# Side-chain swaps in a minibinder against a nitrate reductase chaperone

The target, a nitrate reductase molybdenum cofactor assembly chaperone from a Planctomycetota bacterium: MLRGGAEMRPGPEVHDALACLLTYPGEAGGVERYTAAVAVVGRACPESAEELRGFLEGIATLDGGRLEELYTRTFDNVADRSLEVGWQLFGENYARGVLMVRFRALMREHGITEQTELPDHLTHVLAVLGRVPDKLASALAAGQVHQAVEKIHENLATIESPWVGVLGATLRVLELHSPLADAAQEAVR

The starting 66-residue minibinder: MINLRGENFTQEEKKELIKEAAKLAPPEAREAFIELVEERSGYLSSEEFKEYYIFMFGLTEEDVEQ

Backbone model:
């Protein structure tokens, strides 16, 4: 029932939409791009729709400059809310360096252009998860990315950030990679 | 040569495999790297572990016995 024959394994489209919601909004068009991305995620993962509505409500009255400022204050100025998966899991050490090298290699393999962010930035990580083979996507989602996103999600909740809803939606999509979701579906039958 | 032929890895086998590949890390970082990778792999099924291990350590077909 949960991910049975009607549901698709999460692919590039939903992952890229989540990445859009976590991308610096720029001077113009950010609210419009975020609104379109919310629609994509909501269709692919209906369980996320309510919290994504909360996100859009939280930014609805912001002009481009205020949205840019809010993004920066939320993610760029506080280490505990930073969007680098390797930083959240390992801090600045050898393991993070390894993770960045490995993600950069996957991005090259799958034709993902490295943007200005580091390879372990969640926007790059999500693009990778949407394109790699299913077993690797599941291992990365379950082994690393879900825990990093949970940490960021909790820290956003303490400041009542609108992005709480985006990180919540990210968790829901990451869980769609899980073999346990397949087993839970069988158990319901 | 690293043996990943099994379909079911015990936690102890995962630890031994991680220690073997961690020899690629600088000596001063090795212990910490082992601990961090063990924490991240403990929740994985054996199939997930194999994929994660190959990914994290950058292993090729030449590095792994099938």
């Amino acid at each position: 029932m949960l991910r049975g024959g009607a549901e698709m394994r999460p692919g590039p489209e939903v992952h890229d939409a989540l990445a859009c919601l976590l991308t610096y909004p720029g001077e113009a068009g950010g609210v419009e791009r975020y609104t379109a991305a919310v629609a994509v995620v909501g269709r692919a993962c209906p369980e996320s729709a309510e919290e994504l509505r909360g996100f859009l409500e939280g930014i609805a009255t912001l002009d481009g400059g205020r949205l840019e400022e809010l993004y920066t204050r939320t993610f760029d100025n506080v280490a505990d809310r930073s969007l680098e998966v390797g930083w959240q899991l390992f801090g600045e050490n050898y393991a993070r360096g390894v993770l960045m090298v490995r993600f950069r290699a996957l991005m090259r393999e799958h034709g993902i252009t490295e943007q200005t962010e580091l390879p372990d930035h969640l926007t790059h990580v999500l693009a990778v998860l949407g394109r790699v083979p299913d077993k690797l996507a599941s291992a990365l989602a379950a082994g690393q990315v879900h825990q990093a996103v949970e940490k960021i999600h909790e820290n956003l909740a303490t400041i009542e950030s609108p992005w709480v809803g985006v990180l919540g939606a990210t968790l829901r999509v990451l869980e769609l990679h899980s073999p346990l979701a397949d087993a839970a579906q069988e158990a319901v039958r | 040569m690293i043996n990943l032929r099994g379909e079911n890895f015990t936690q102890e086998e995962k630890k031994e495999l991680i220690k073997e590949a961690a020899k690629l890390a600088p000596p001063e970082a090795r212990e910490a790297f082992i601990e961090l990778v063990e924490e991240r792999s403990g929740y994985l099924s054996s199939e997930e572990f194999k994929e994660y291990y190959i990914f994290m350590f950058g292993l090729t077909e030449e590095d792994v016995e099938q």

The site has a largely hydrophobic stretch, including target Phe90, Tyr94, Val98 and Phe103, and a more polar one from Lys135 to Gln147. The binder's second helix lies along Phe90 and Tyr94, while its third reaches Phe103 and the polar stretch. Residues numbered above 66 always belong to the target here, and the rest to the binder.

All structures are predicted, and every outcome comes from scoring a modelled interface, without experimental confirmation. Each mutant is made from the parent, meaning the best design so far.

## L44R and E51W

Q: What follows from arginine in the binder's loop and tryptophan in its third helix?

A: The mutant ranks far worse, with no reliable pose. In the parent, Leu44 rests on target Ala142, and Glu51 lies against Lys135 and Leu136. Added bulk or a more positive charge near Lys135 could be responsible.

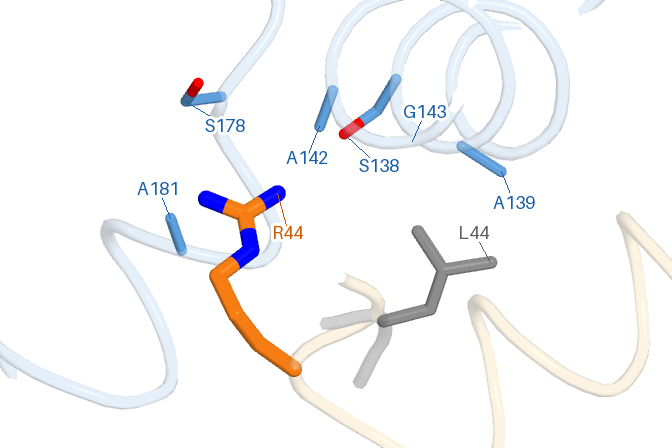
L44R near target Ala142 and Gly143, with the old side chain gray, the new one orange and target residues blue. In every panel, a dashed line is a polar contact in that particular model; the discussion ignores those that don't recur across predictions.

## Y52L

Q: Can leucine stand in for Tyr52 in the third helix?

A: It underperforms badly in silico. Tyr52 leans on target Gln144, whereas the mutant cannot be placed with confidence. Leucine probably lacks the reach and polarity for that spot.

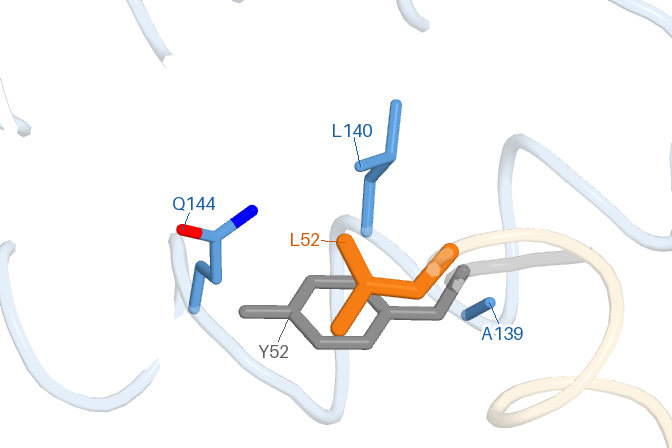
Y52L laid onto the parent's pose, near target Leu140 and Gln144.

## L36F and F55R

Q: What if the second helix gains a phenylalanine while the third trades one for arginine?

A: The result is far inferior by the score, and its placement is uncertain. The parent's Leu36 touches target Phe90, and Phe55 nestles among Leu99, Arg102, Phe103, Leu106, Leu136 and Leu140. Burying a charge in that greasy pocket is a likely cost, though neither swap is tested alone.

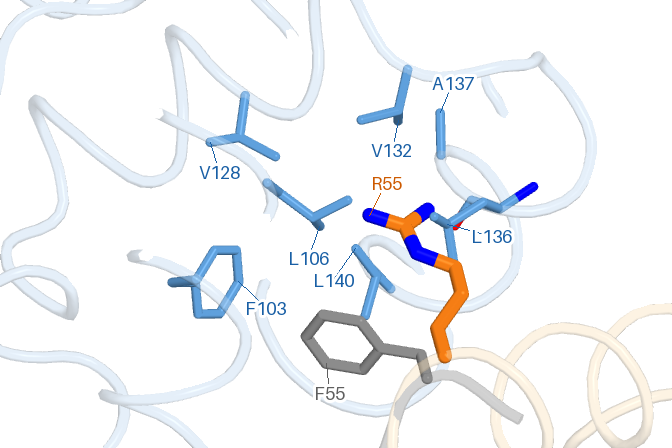
F55R laid onto the parent's pose, among target Phe103, Leu106, Leu136 and Leu140.

## E51K and F57H

Q: How does the third helix take a charge reversal together with a histidine?

A: This pair ranks far worse, leaving no trustworthy pose. Lysine may be repelled by target Lys135, which Glu51 touches in the parent. Phe57, whose backbone hydrogen-bonds to target Arg102, changes too, so the cause stays open.

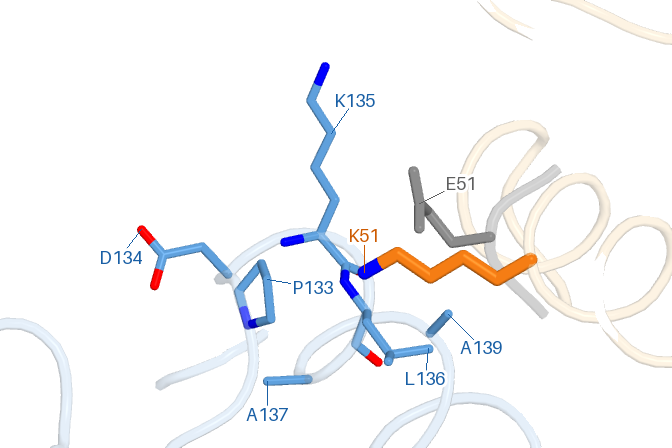
E51K laid onto the parent's pose, beside target Lys135 and Leu136.

## S46D and E47Q

Q: What happens when a negative charge moves one place back along the third helix?

A: The mutant outperforms the starting design in silico and becomes the parent. Position 46 has no steady contact before or after, and Gln47 rests against target Lys135 where Glu47 formed a salt bridge.

The binder also shifts: Ala25, Ala29 and Phe33 leave target Tyr94, while Glu28 meets it, Ala29 meets Ala95 and Ala32 meets Phe90. This reseating may explain the gain, which cannot be assigned to either swap.

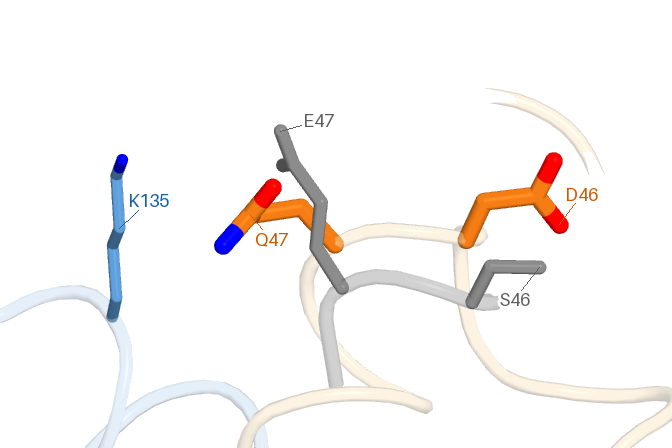
E47Q and S46D, with target Lys135.

## F57M

Q: Can flexible methionine replace the third helix's Phe57?

A: By the score it is far inferior, and the pose becomes doubtful. Phe57 only grazes target Arg102 in this parent, so its contacts do not explain the loss.

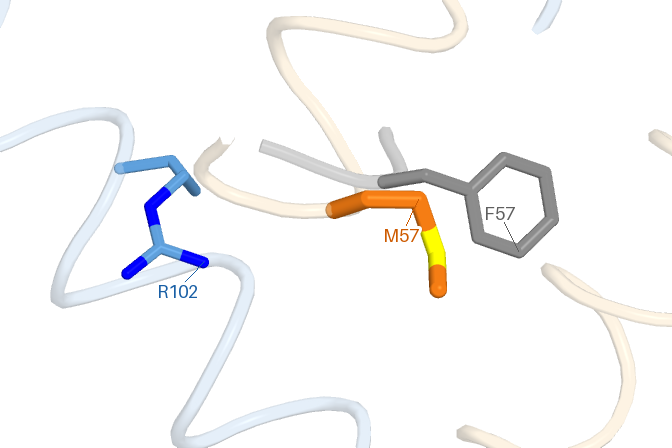
F57M beside target Arg102.

## L44K

Q: How does lysine fare at loop position 44?

A: It ranks far worse. Leu44 lies on target Ala142, but the mutant has no dependable pose. Together with the earlier arginine mutant, this suggests that the small nonpolar patch suits leucine better than a long cation.

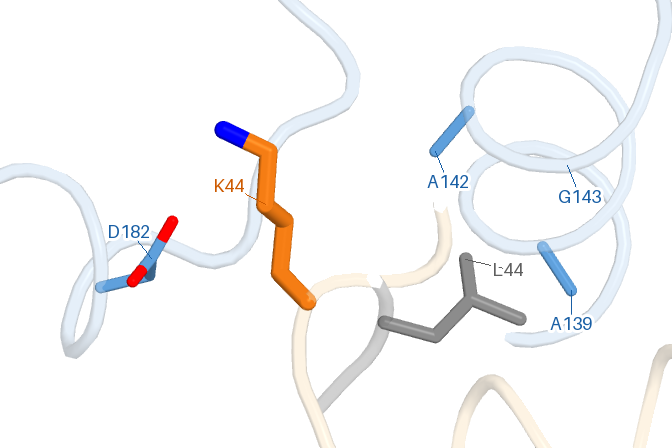
L44K near target Ala142 and Gly143.

## R40L

Q: What does leucine do in place of the second helix's Arg40?

A: It underperforms heavily in silico, and the binder's position is unresolved. Arg40 hydrogen-bonds to the backbone of target Ala142 and Gly143. A leucine side chain cannot donate those bonds, which probably accounts for the drop.

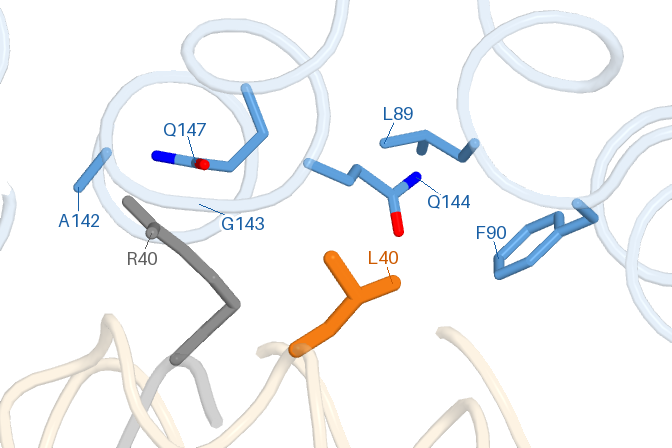
R40L near target Ala142, Gly143 and Gln147.

## F33D and Y52H

Q: What if two aromatic residues become aspartate and histidine?

A: The mutant ranks far worse and yields no convincing complex. The parent's Phe33 covers target Phe90, Ala95 and Val98, an unlikely home for a charge. Tyr52 now touches Ala139 and Leu140 and hydrogen-bonds to Gln144 and the Gly143 backbone, perhaps beyond histidine's reach. Either swap could be costly.

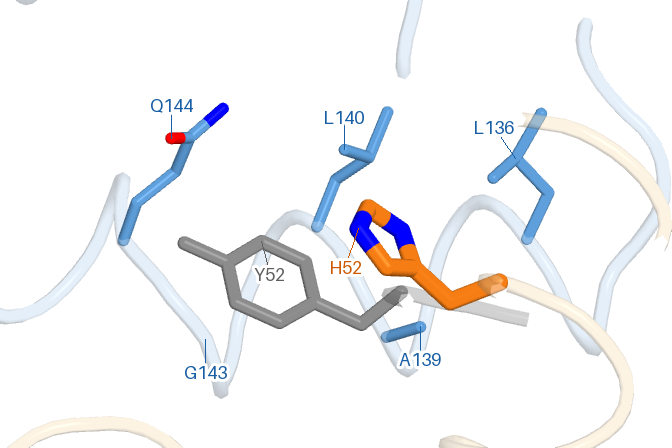
Y52H laid onto the parent's pose, near target Gly143 and Gln144.

## A29Y and E51W

Q: How does a large ring on each contacting helix fare?

A: The combination is far inferior by the score. Tyr29 touches target Tyr94 where Ala29 touched Ala95, and Trp51 stays on Lys135. The binder shifts, regaining some starting contacts while Glu28 leaves Tyr94 and Ala32 and Phe33 leave Phe90. The bulk may prevent the parent's seating.

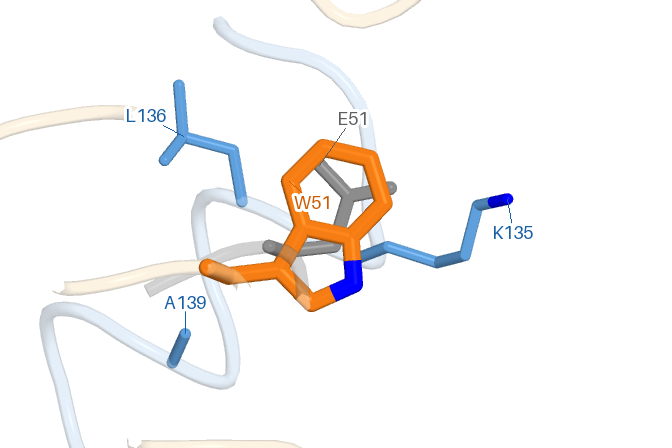
E51W beside target Lys135, Leu136 and Ala139.

## E39M

Q: Does replacing the second helix's Glu39 with methionine matter?

A: Yes, the mutant ranks far worse. Both side chains merely brush target Gln147, so the contacts offer no explanation.

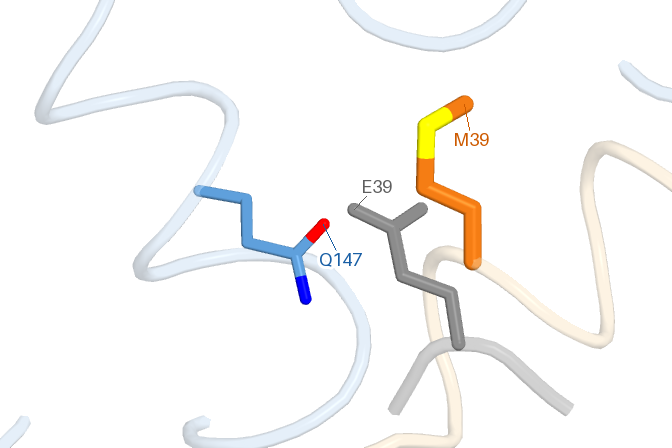
E39M beside target Gln147.

## E28Y and Y52T

Q: What comes of adding a tyrosine at 28 and removing the one at 52?

A: In silico, the mutant underperforms by a wide margin, with no credible pose. The parent's Glu28 rests on target Tyr94. Threonine is probably too short for Tyr52's bonds to Gly143 and Gln144, though E28Y may contribute.

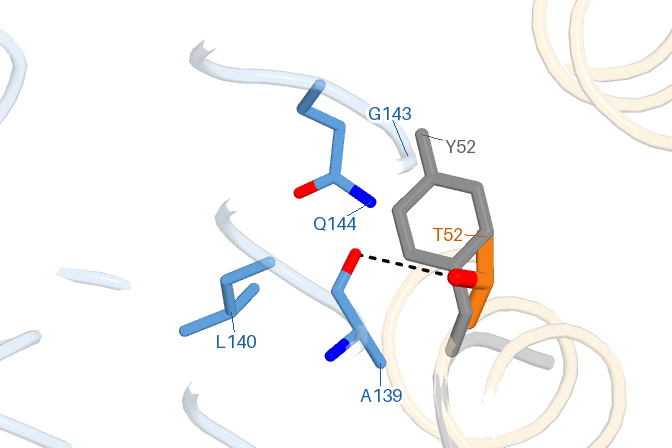
Y52T near target Gly143 and Gln144.

## A29T and E51D

Q: What about a slightly larger residue at 29 and a shorter acid at 51?

A: They rank far worse. Thr29 adds target Tyr94 and Val98 to the Ala95 contact, and Asp51 adds Leu136 to Lys135. Touching more residues need not mean fitting better, and the cause is unclear.

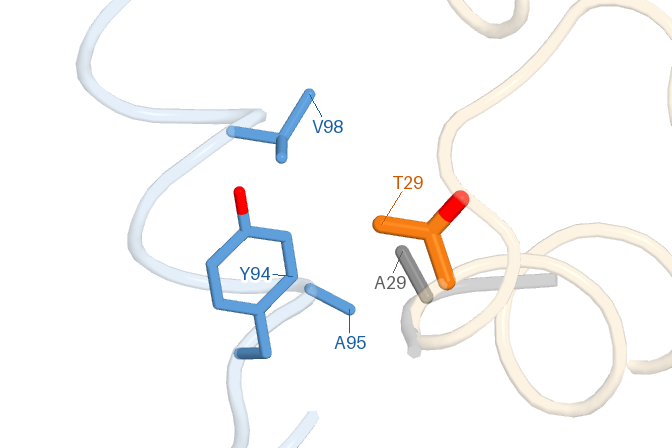
A29T beside target Tyr94, Ala95 and Val98.

## E48L

Q: Can leucine take over from Glu48 in the third helix?

A: The swap is far inferior by the score and leaves the docking uncertain. Glu48 hydrogen-bonds to target Ser138 and Ser178 and touches Ala139. Leucine offers those hydroxyls no partner, a plausible reason for the loss.

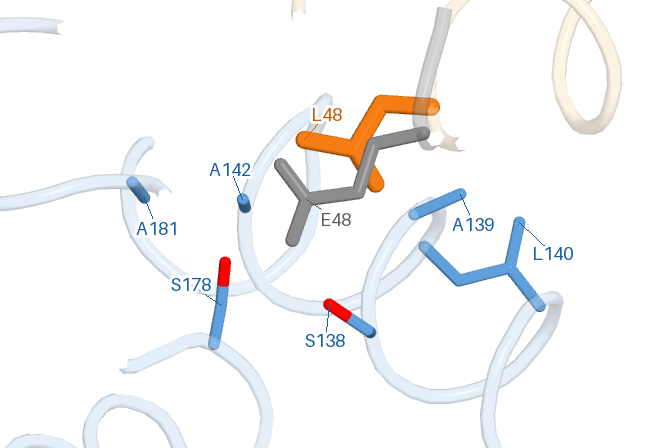
E48L laid onto the parent's pose, near target Ser138 and Ser178.

## Q47D and F57D

Q: What do two more aspartates do in the third helix?

A: The mutant greatly underperforms in silico and has no well-defined pose. The parent's Gln47 lies on target Lys135, and Phe57 skims Arg102. Given F57M, losing the ring may be enough, so the effect of Asp47 is unknown.

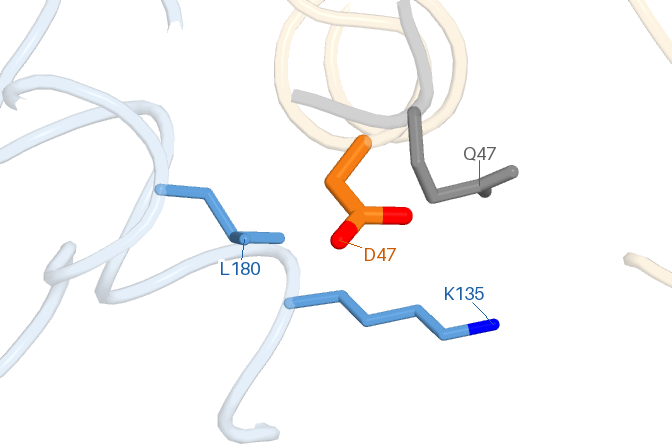
Q47D laid onto the parent's pose, with target Lys135 and Leu180.

## E48Y

Q: How does tyrosine fare at position 48?

A: It ranks far worse. Tyr48 still touches target Ser138 and Ala139 but loses the serine hydrogen bonds. The binder shifts, giving up the Glu28, Ala29 and Ala32 contacts gained earlier. As with leucine, the missing bonds may be the cause.

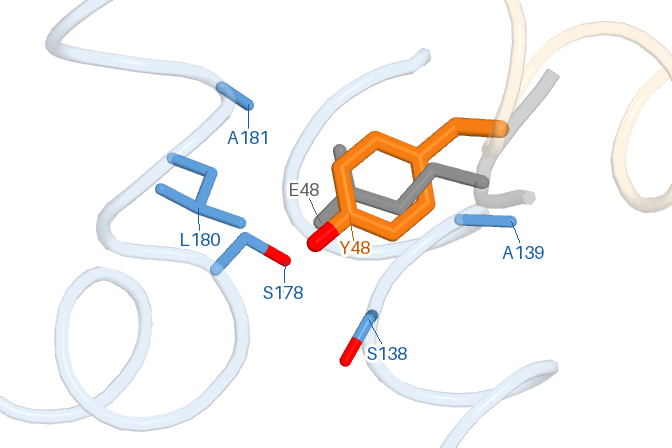
E48Y near target Ser138, Ala139 and Ser178.

## L36Q

Q: What happens when the second helix's Leu36 becomes glutamine?

A: The mutant is superior by the score and becomes the parent. Gln36 keeps leucine's contact with target Phe90 and adds hydrogen bonds to Gln147 and the Gly143 backbone. It seems to suit this border, with a nonpolar stem for the ring and an amide for the polar groups. Elsewhere, Leu44 gains Gly143 and Tyr52 loses Ala139.

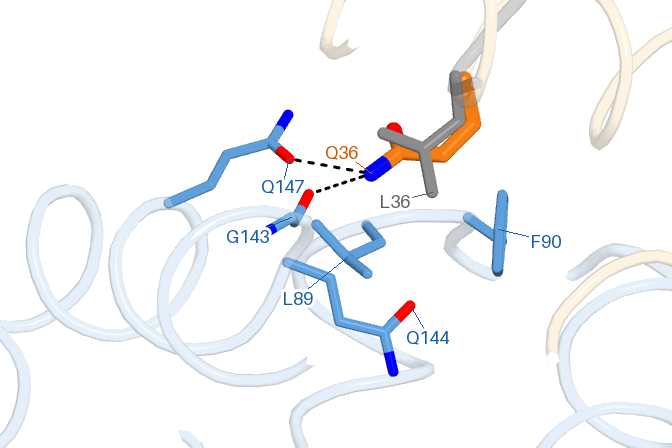
L36Q among target Phe90, Gly143 and Gln147.

## E48Q

Q: What if Glu48 keeps its shape but loses its charge?

A: The mutant ranks about level, so the parent stays. Gln48 keeps the hydrogen bond to target Ser138 and adds one to Ser178, while Arg40 loses its hold on Gly143. Hydrogen bonding appears to matter more than charge at 48.

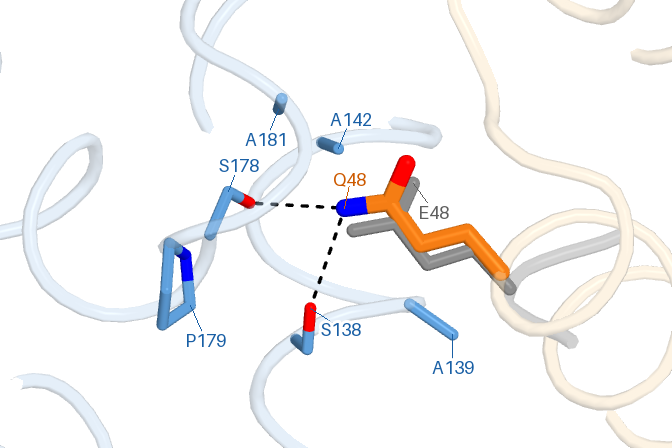
E48Q near target Ser138, Ala139 and Ser178.

## The final design and what the target wants

The best design carries L36Q, S46D and E47Q and ranks far better than the start, with a confidently predicted interface: MINLRGENFTQEEKKELIKEAAKLAPPEAREAFIEQVEERSGYLSDQEFKEYYIFMFGLTEEDVEQ

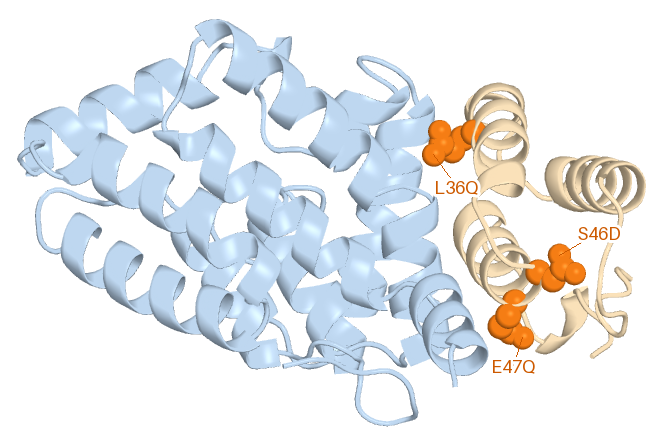
The final complex, with the target pale blue, the binder pale orange and the changed side chains as orange spheres.

The predictions favor hydrophobic anchors bordered by hydrogen bonds. Binder Phe33 covers target Phe90, Ala95 and Val98, and Phe55 fills the pocket around Phe103, though neither is swapped alone. Gln36, Arg40 and Tyr52 supply long polar side chains to the target's Ala142 to Gln147 segment, with nonpolar Leu44 alongside. Position 48 does best with glutamate or glutamine facing Ser138, and Asp46 with Gln47 is favored as a pair.

The predictions disfavor leucine at 40, 48 or 52, tyrosine at 48 and a positive charge at 44. Enlarging Ala29 or replacing Glu51 looks risky, on evidence from paired swaps only. Glu39 and Phe57 are also worth keeping, despite how little of the target they touch.